Researcher: The target is thioredoxin 1 from Desulfocapsaceae, and the binder is a 66-residue minibinder. What surface does it cover?

Target sequence: MEEKITLLNRESFGEFVKNNDCLVAFFKSKCPNCKVLLKVMEKCKAGRPEIAMACISSEDEEAVARMLAIGRVPTVLVYKGGEEKTRKSGVMKPAELEDLYLRA

Starting binder: GDDDDELFEKFVEILDENYDEDSSAEDFLKLLKKIYYKVKKLPNSESFKWLIEFLKDLIEDIEESQ

Predicted complex (target, then binder):
Amino acid sequence: MEEKITLLNRESFGEFVKNNDCLVAFFKSKCPNCKVLLKVMEKCKAGRPEIAMACISSEDEEAVARMLAIGRVPTVLVYKGGEEKTRKSGVMKPAELEDLYLRA
Amino acid sequence: GDDDDELFEKFVEILDENYDEDSSAEDFLKLLKKIYYKVKKLPNSESFKWLIEFLKDLIEDIEESQ
């Protein structure tokens, strides 16, 4: 059973969001709030393993972050049917993250 | 449940107001530990089990990356 959050780069981002209804978090390596959000995503994934979840470094993949106008981290995006449905910046509790996905 | 949610919301508010992508990991770890020990010592700490375990796991992850 896969229960991990997939690390994406510029080559895998497009294919991942095209082929999965998913949550994708933008992060930086020295970002306390990003560590909190990623832990929240981990807890949410444990309760809802069917939700595809990924993360991508805005500092390593600046072109992707710029194309999507990612202004701050952490920012989580919801993709469904290959299209961004919504996004939210900052930390949130697991129930809010789940609702963000389910309601999109 | 409700006590966990309310306290987690307060924690998130503190993070959003005081910590960002450039904040020190050591200062953040100190905050997490302070909150963790305070919540563990509350008379009704059973109502905060989820938050206590969340903080414990997060603290461990940060310490392992140091």

Modeller: A hydrophobic patch formed by target P32, V36, V40, V91, M92 and P94, bordered by lysines including K28, K35, K39, K43 and K93. Binder F11 and L15 in helix 1, F28 in helix 2, and F54 and L58 in helix 3 converge on target V36. Every structure and binding outcome here is computed, and none is measured.

Researcher: With that binder as the parent sequence, what do Y19R and S23T do to the interaction?

Modeller: Nothing notable; the predicted interaction holds. Both are loop positions. Binder Y19 grazes target N33, whereas arginine puts a positive charge near target R72. Threonine loses the serine's contact with target P32, and binder E21 loses its salt bridge to target K28. The contacts don't explain why this costs so little. The parent sequence stays.

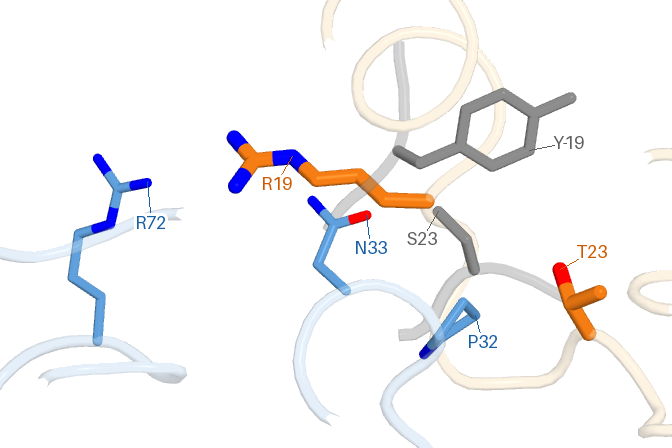
Y19R and S23T near target P32, N33 and R72, with old side chains gray, new ones orange and target residues blue. Only one of the repeated predictions is pictured each time, with dashes for its possible hydrogen bonds; the text counts only contacts that most of the models share.

Researcher: What do S23R, F54W and L58F do to affinity?

Modeller: They lower predicted affinity sharply. In the parent sequence, S23 meets target P32, F54 lies against target V36, K39, V40 and K43, and L58 against target K35 and V36. The variant cannot be placed reliably. Larger side chains may crowd this face, but no single edit can be blamed.

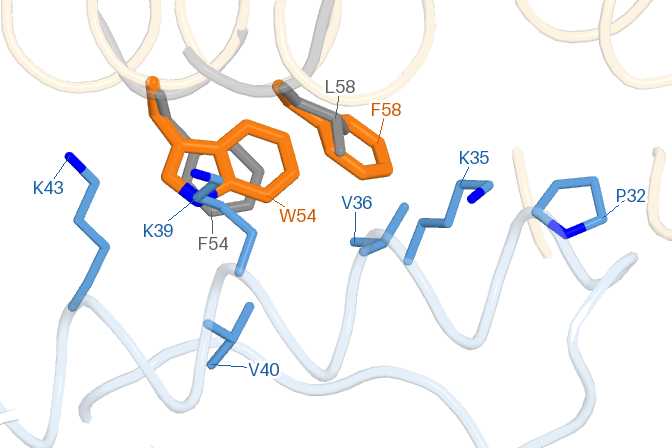
F54W and L58F, laid onto the parent sequence's pose, near target K35, V36, K39, V40 and K43.

Researcher: Does E21W strengthen or weaken the complex?

Modeller: It weakens the modelled complex. The loop glutamate rests against target K28 and pairs with its charge, while tryptophan only brushes target K30. Binder L15 and F28 also lose target V36, and binder S23 loses target P32, suggesting a disturbance beyond the salt bridge.

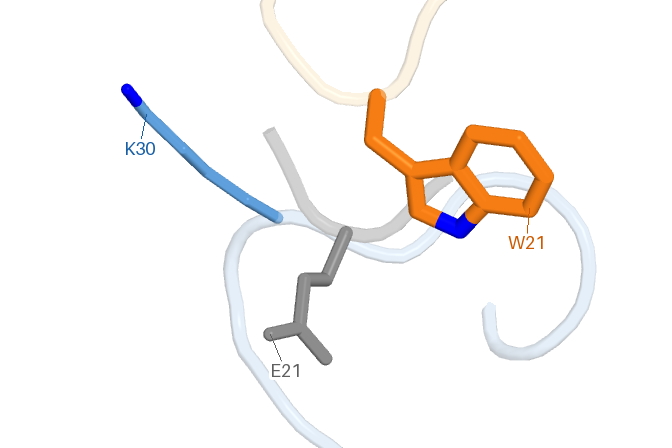
E21W near target K30, with the old binder laid onto the new pose.

Researcher: Gain, loss or no change from L15F?

Modeller: A predicted loss. Binder L15 sits against target V36, and with phenylalanine the binding arrangement becomes uncertain. The rigid ring may be too bulky for that space.

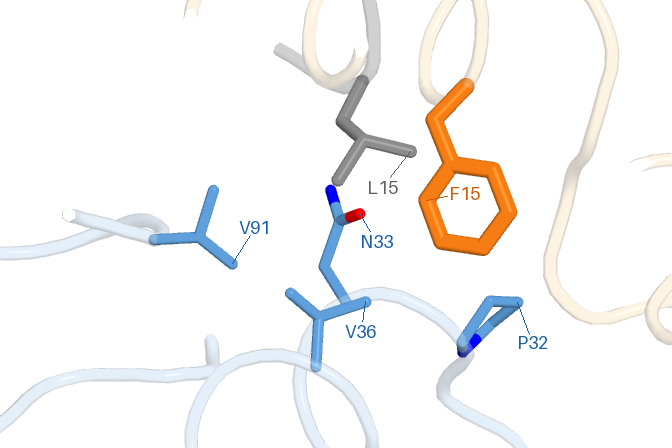
L15F near target P32, N33, V36 and V91.

Researcher: Evaluate the effect of D5I, L58F and D61N on affinity.

Modeller: Predicted affinity decreases greatly, and no dependable pose emerges. Binder D5, in helix 1, only skims target K93, but L58 contacts target K35 and V36, and D61, in helix 3, bridges to target K39, though close to target E42. Both variants containing L58F fare badly, which casts suspicion on it without isolating it.

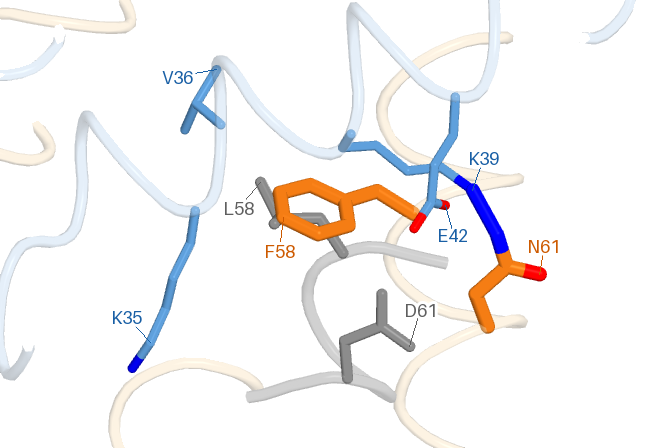
L58F and D61N near target K35, V36, K39 and E42.

Researcher: Would D16V strengthen the binder's grip?

Modeller: No, predicted binding stays roughly level. In helix 1, the aspartate grazes target N33, R72 and G90, and valine touches target V91 and M92 just as lightly. The binder shifts: its F8 moves from target M92 and K93 to K39 and V40, its V12 leaves target V91, and its D5 pairs with target K43. These trades may cancel, and the edit is not kept.

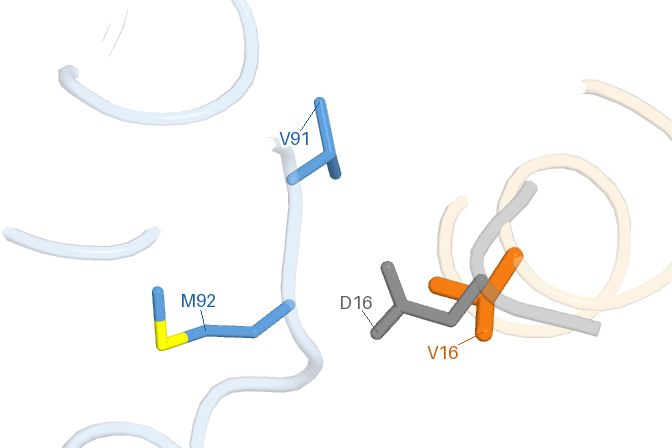
D16V near target V91 and M92, with the old binder laid onto the new pose.

Researcher: Say what D16E and F28Y do to the interaction.

Modeller: They tighten the predicted interaction, and this variant becomes the parent sequence. The longer binder E16 reaches target V91, despite approaching the like charge of target E96. Binder Y28 keeps target P32 and trades V36 for N33, with which it forms a hydrogen bond. The pose shifts, with binder F8 and D5 moving as they do with D16V and binder E21 losing its salt bridge. Either edit, or both, could be responsible.

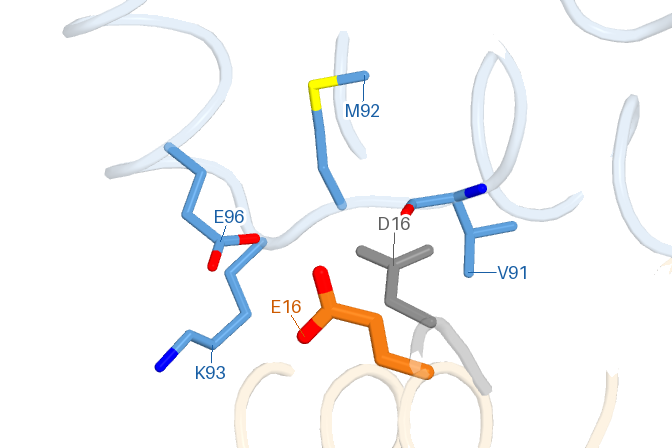
D16E near target V91, M92, K93 and E96, with the old binder laid onto the new pose.

Researcher: What do F11L, V12I and S65K do to affinity?

Modeller: They lower it in the prediction, and the binder sits differently. Its position 11 loses target V36, and position 12 keeps target V91 but loses M92 and K93. In helix 3, binder S65 brushes target K30, while lysine finds no lasting partner. Thinner hydrophobic packing is a plausible cause, though the edits are not separated.

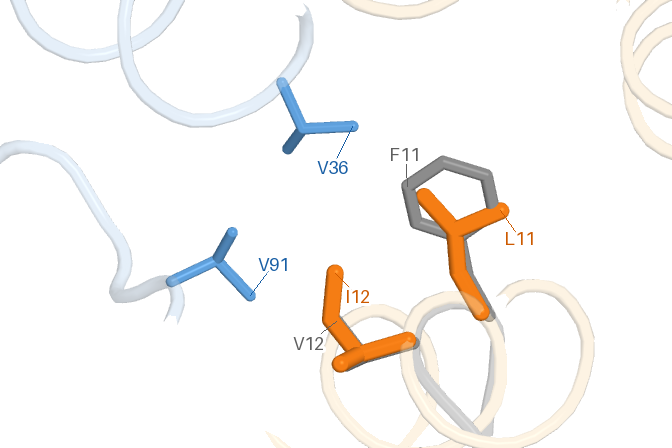
V12I and F11L near target V36 and V91, with the old binder laid onto the new pose.

Researcher: Does V12L strengthen or weaken the complex?

Modeller: It does neither, as modelled. The binder adopts another pose, where leucine contacts target V36 and V91 instead of the valine's V91, M92 and K93. That looks like an even exchange, and the parent sequence keeps valine.

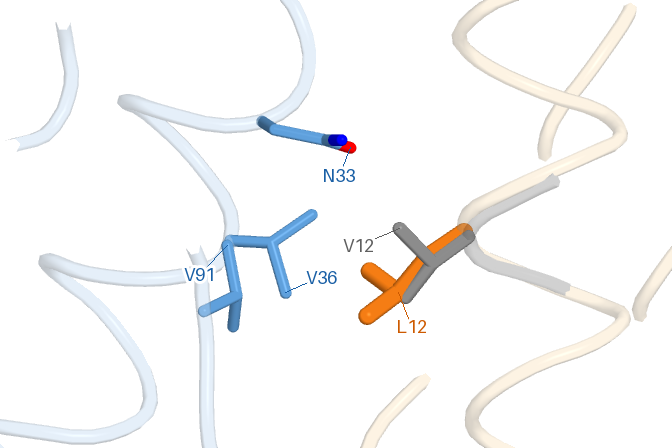
V12L near target N33, V36 and V91, with the old binder laid onto the new pose.

Researcher: Gain, loss or no change from L15V?

Modeller: No change is predicted, so leucine stays. The shorter valine gives up target V36 and only skims N33 and V91. Set beside L15F, this suggests the position tolerates shrinking better than enlargement.

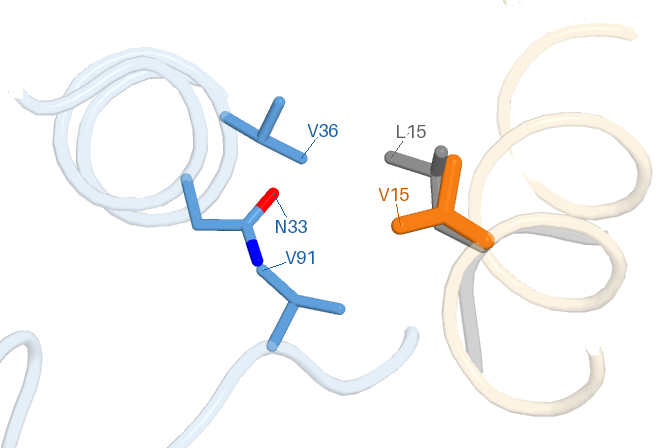
L15V near target N33, V36 and V91.

Researcher: Evaluate V12L together with D57E.

Modeller: Computed affinity decreases. Leucine retains target V91, M92 and K93. In helix 3, binder D57 has no stable partner in the parent sequence, whereas glutamate bridges to target K39 and K43. The pose shifts, adding some packing elsewhere, but binder D5 loses target K43 and binder F8 loses target K39 and K43. The new bridges may come at the expense of existing contacts.

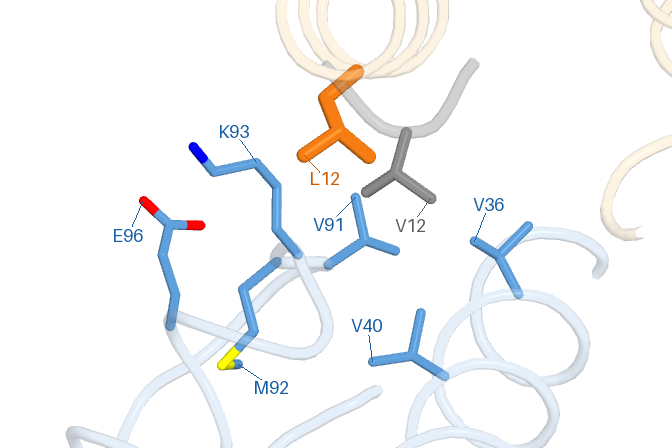
V12L near target V36, V91, M92 and K93.

Researcher: Would D57E alone strengthen the grip?

Modeller: No, it weakens the predicted grip. Glutamate again reaches target K39 and K43, which aspartate does not, but the binder takes a different pose. Favorable charge pairs apparently need not improve the whole fit.

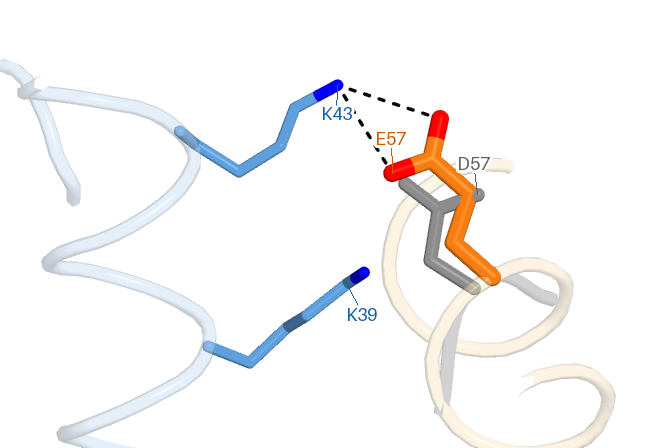
D57E near target K39 and K43, with the old binder laid onto the new pose.

Researcher: What does F54Y do to the interaction?

Modeller: It loosens the modelled interaction greatly. Binder F54 lies against target K35, V36 and K39. Tyrosine keeps target K39 and hydrogen-bonds to the backbone of K35, but loses V36. Binder V12 also leaves target V91, and binder Y28 no longer nestles against target N33. Accommodating a polar hydroxyl probably disrupts the hydrophobic fit.

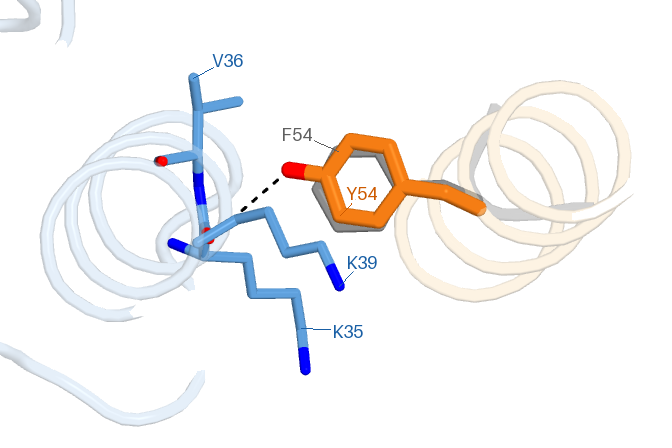
F54Y near target K35, V36 and K39.

Researcher: What does V12Y do to affinity?

Modeller: It lowers expected affinity steeply. Valine fits against target V91, M92 and K93, while the tyrosine variant has no trustworthy placement. Since leucine is tolerated, the ring's size or polarity is the likely problem.

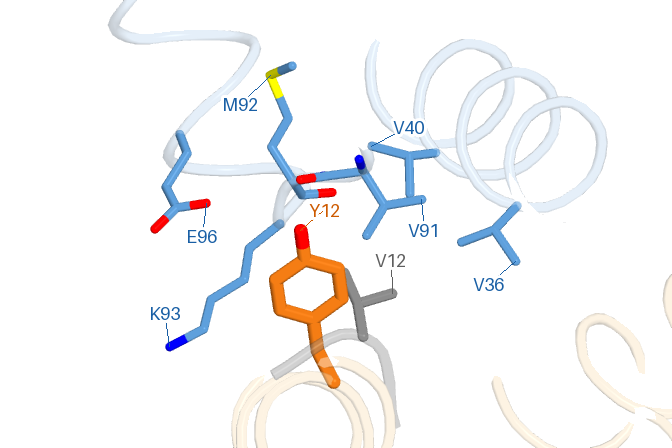
V12Y near target V36, V91, M92 and K93.

Researcher: Do A25L, Y28F and D57E strengthen or weaken the complex?

Modeller: They strengthen the predicted complex greatly, giving a new parent sequence. In helix 2, binder A25 makes no lasting contact, but leucine reaches target K30, P32 and K35. The restored binder F28 exchanges target N33 for V36 while keeping P32, and binder E57 bridges to target K39 and K43. The pose shifts, bringing binder F8 and E9 to target K93, while binder D5 loses target K43. Added hydrophobic coverage may explain the gain, but no edit earns sole credit. D57E, unfavorable alone, may behave differently in this company.

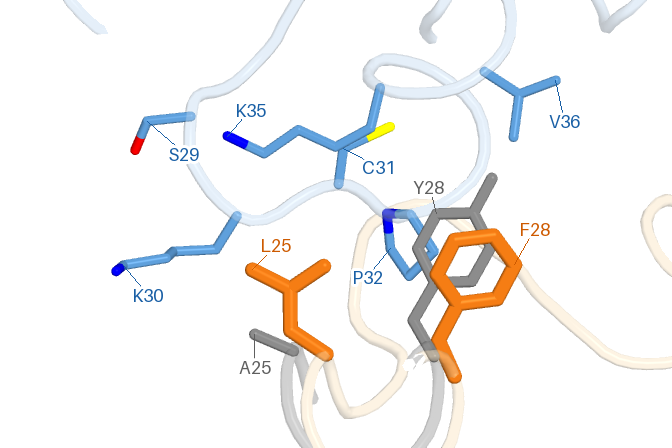
Y28F and A25L near target K30, P32, K35 and V36, with the old binder laid onto the new pose.

Researcher: Gain, loss or no change from V12L on this parent sequence?

Modeller: A predicted gain, and it is carried forward. Valine here reaches only target V91, while leucine spans V91, M92 and K93. Binder D5 gains a salt bridge to target K93, and binder F8 and E16 settle against target P94 and V91, respectively. The same edit is neutral in the earlier background, so the shifted pose probably leaves room that leucine fills.

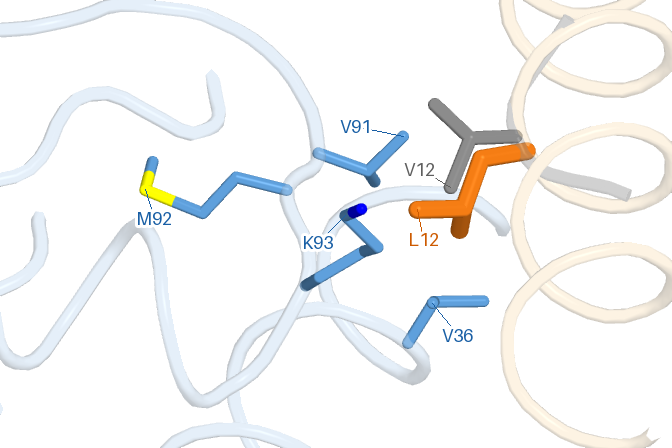
V12L near target V36, V91, M92 and K93.

Researcher: Evaluate the effect of S65D on affinity.

Modeller: There is no discernible effect on predicted affinity, so serine stays. It only grazes target K35, whereas aspartate forms a salt bridge with it. Near the binder's end, that pair may be too exposed to water to add much.

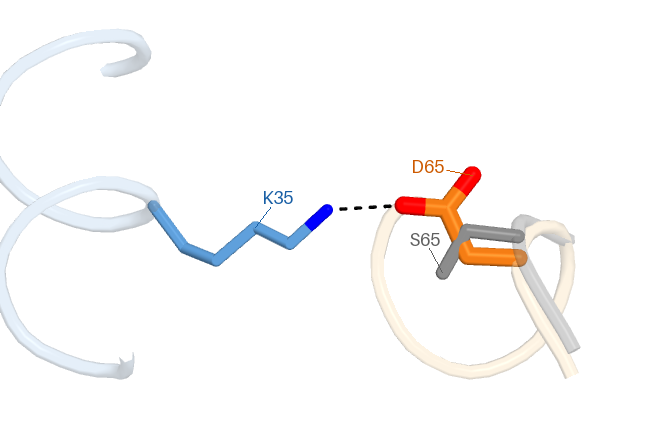
S65D near target K35.

Researcher: Which design comes out best overall?

Modeller: The one carrying V12L, D16E, A25L and D57E. It is predicted to bind far better than the starting binder, with a confidently modelled interface.

Final binder: GDDDDELFEKFLEILEENYDEDSSLEDFLKLLKKIYYKVKKLPNSESFKWLIEFLKELIEDIEESQ

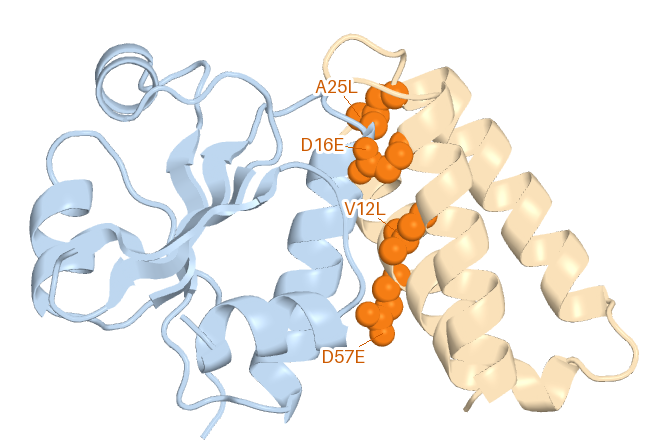
The final complex, with the target pale blue, the binder pale orange and side chains that differ from the start as orange spheres.

Researcher: What does this target want from a binder?

Modeller: The predictions favor closely fitted hydrophobic side chains at the center. Binder L15, F28, F54 and L58 surround target V36, binder L25 covers target P32 and nearby lysines, and binder F8, L12 and W50 cover the target stretch from V91 to P94.

Around the rim, they favor acidic residues: binder E21 facing target K28, binder E57 and D61 facing target K39, binder D5 and E9 facing target K93, and binder E16 facing target R72. An extra salt bridge alone, however, does not ensure a gain.

They argue against aromatic rings at binder positions 12, 15 and 21, a hydroxyl on binder F54 and, less certainly, extra bulk at binder positions 54 and 58. Because the binder can shift across this surface, an edit's predicted value depends on the sequence that receives it.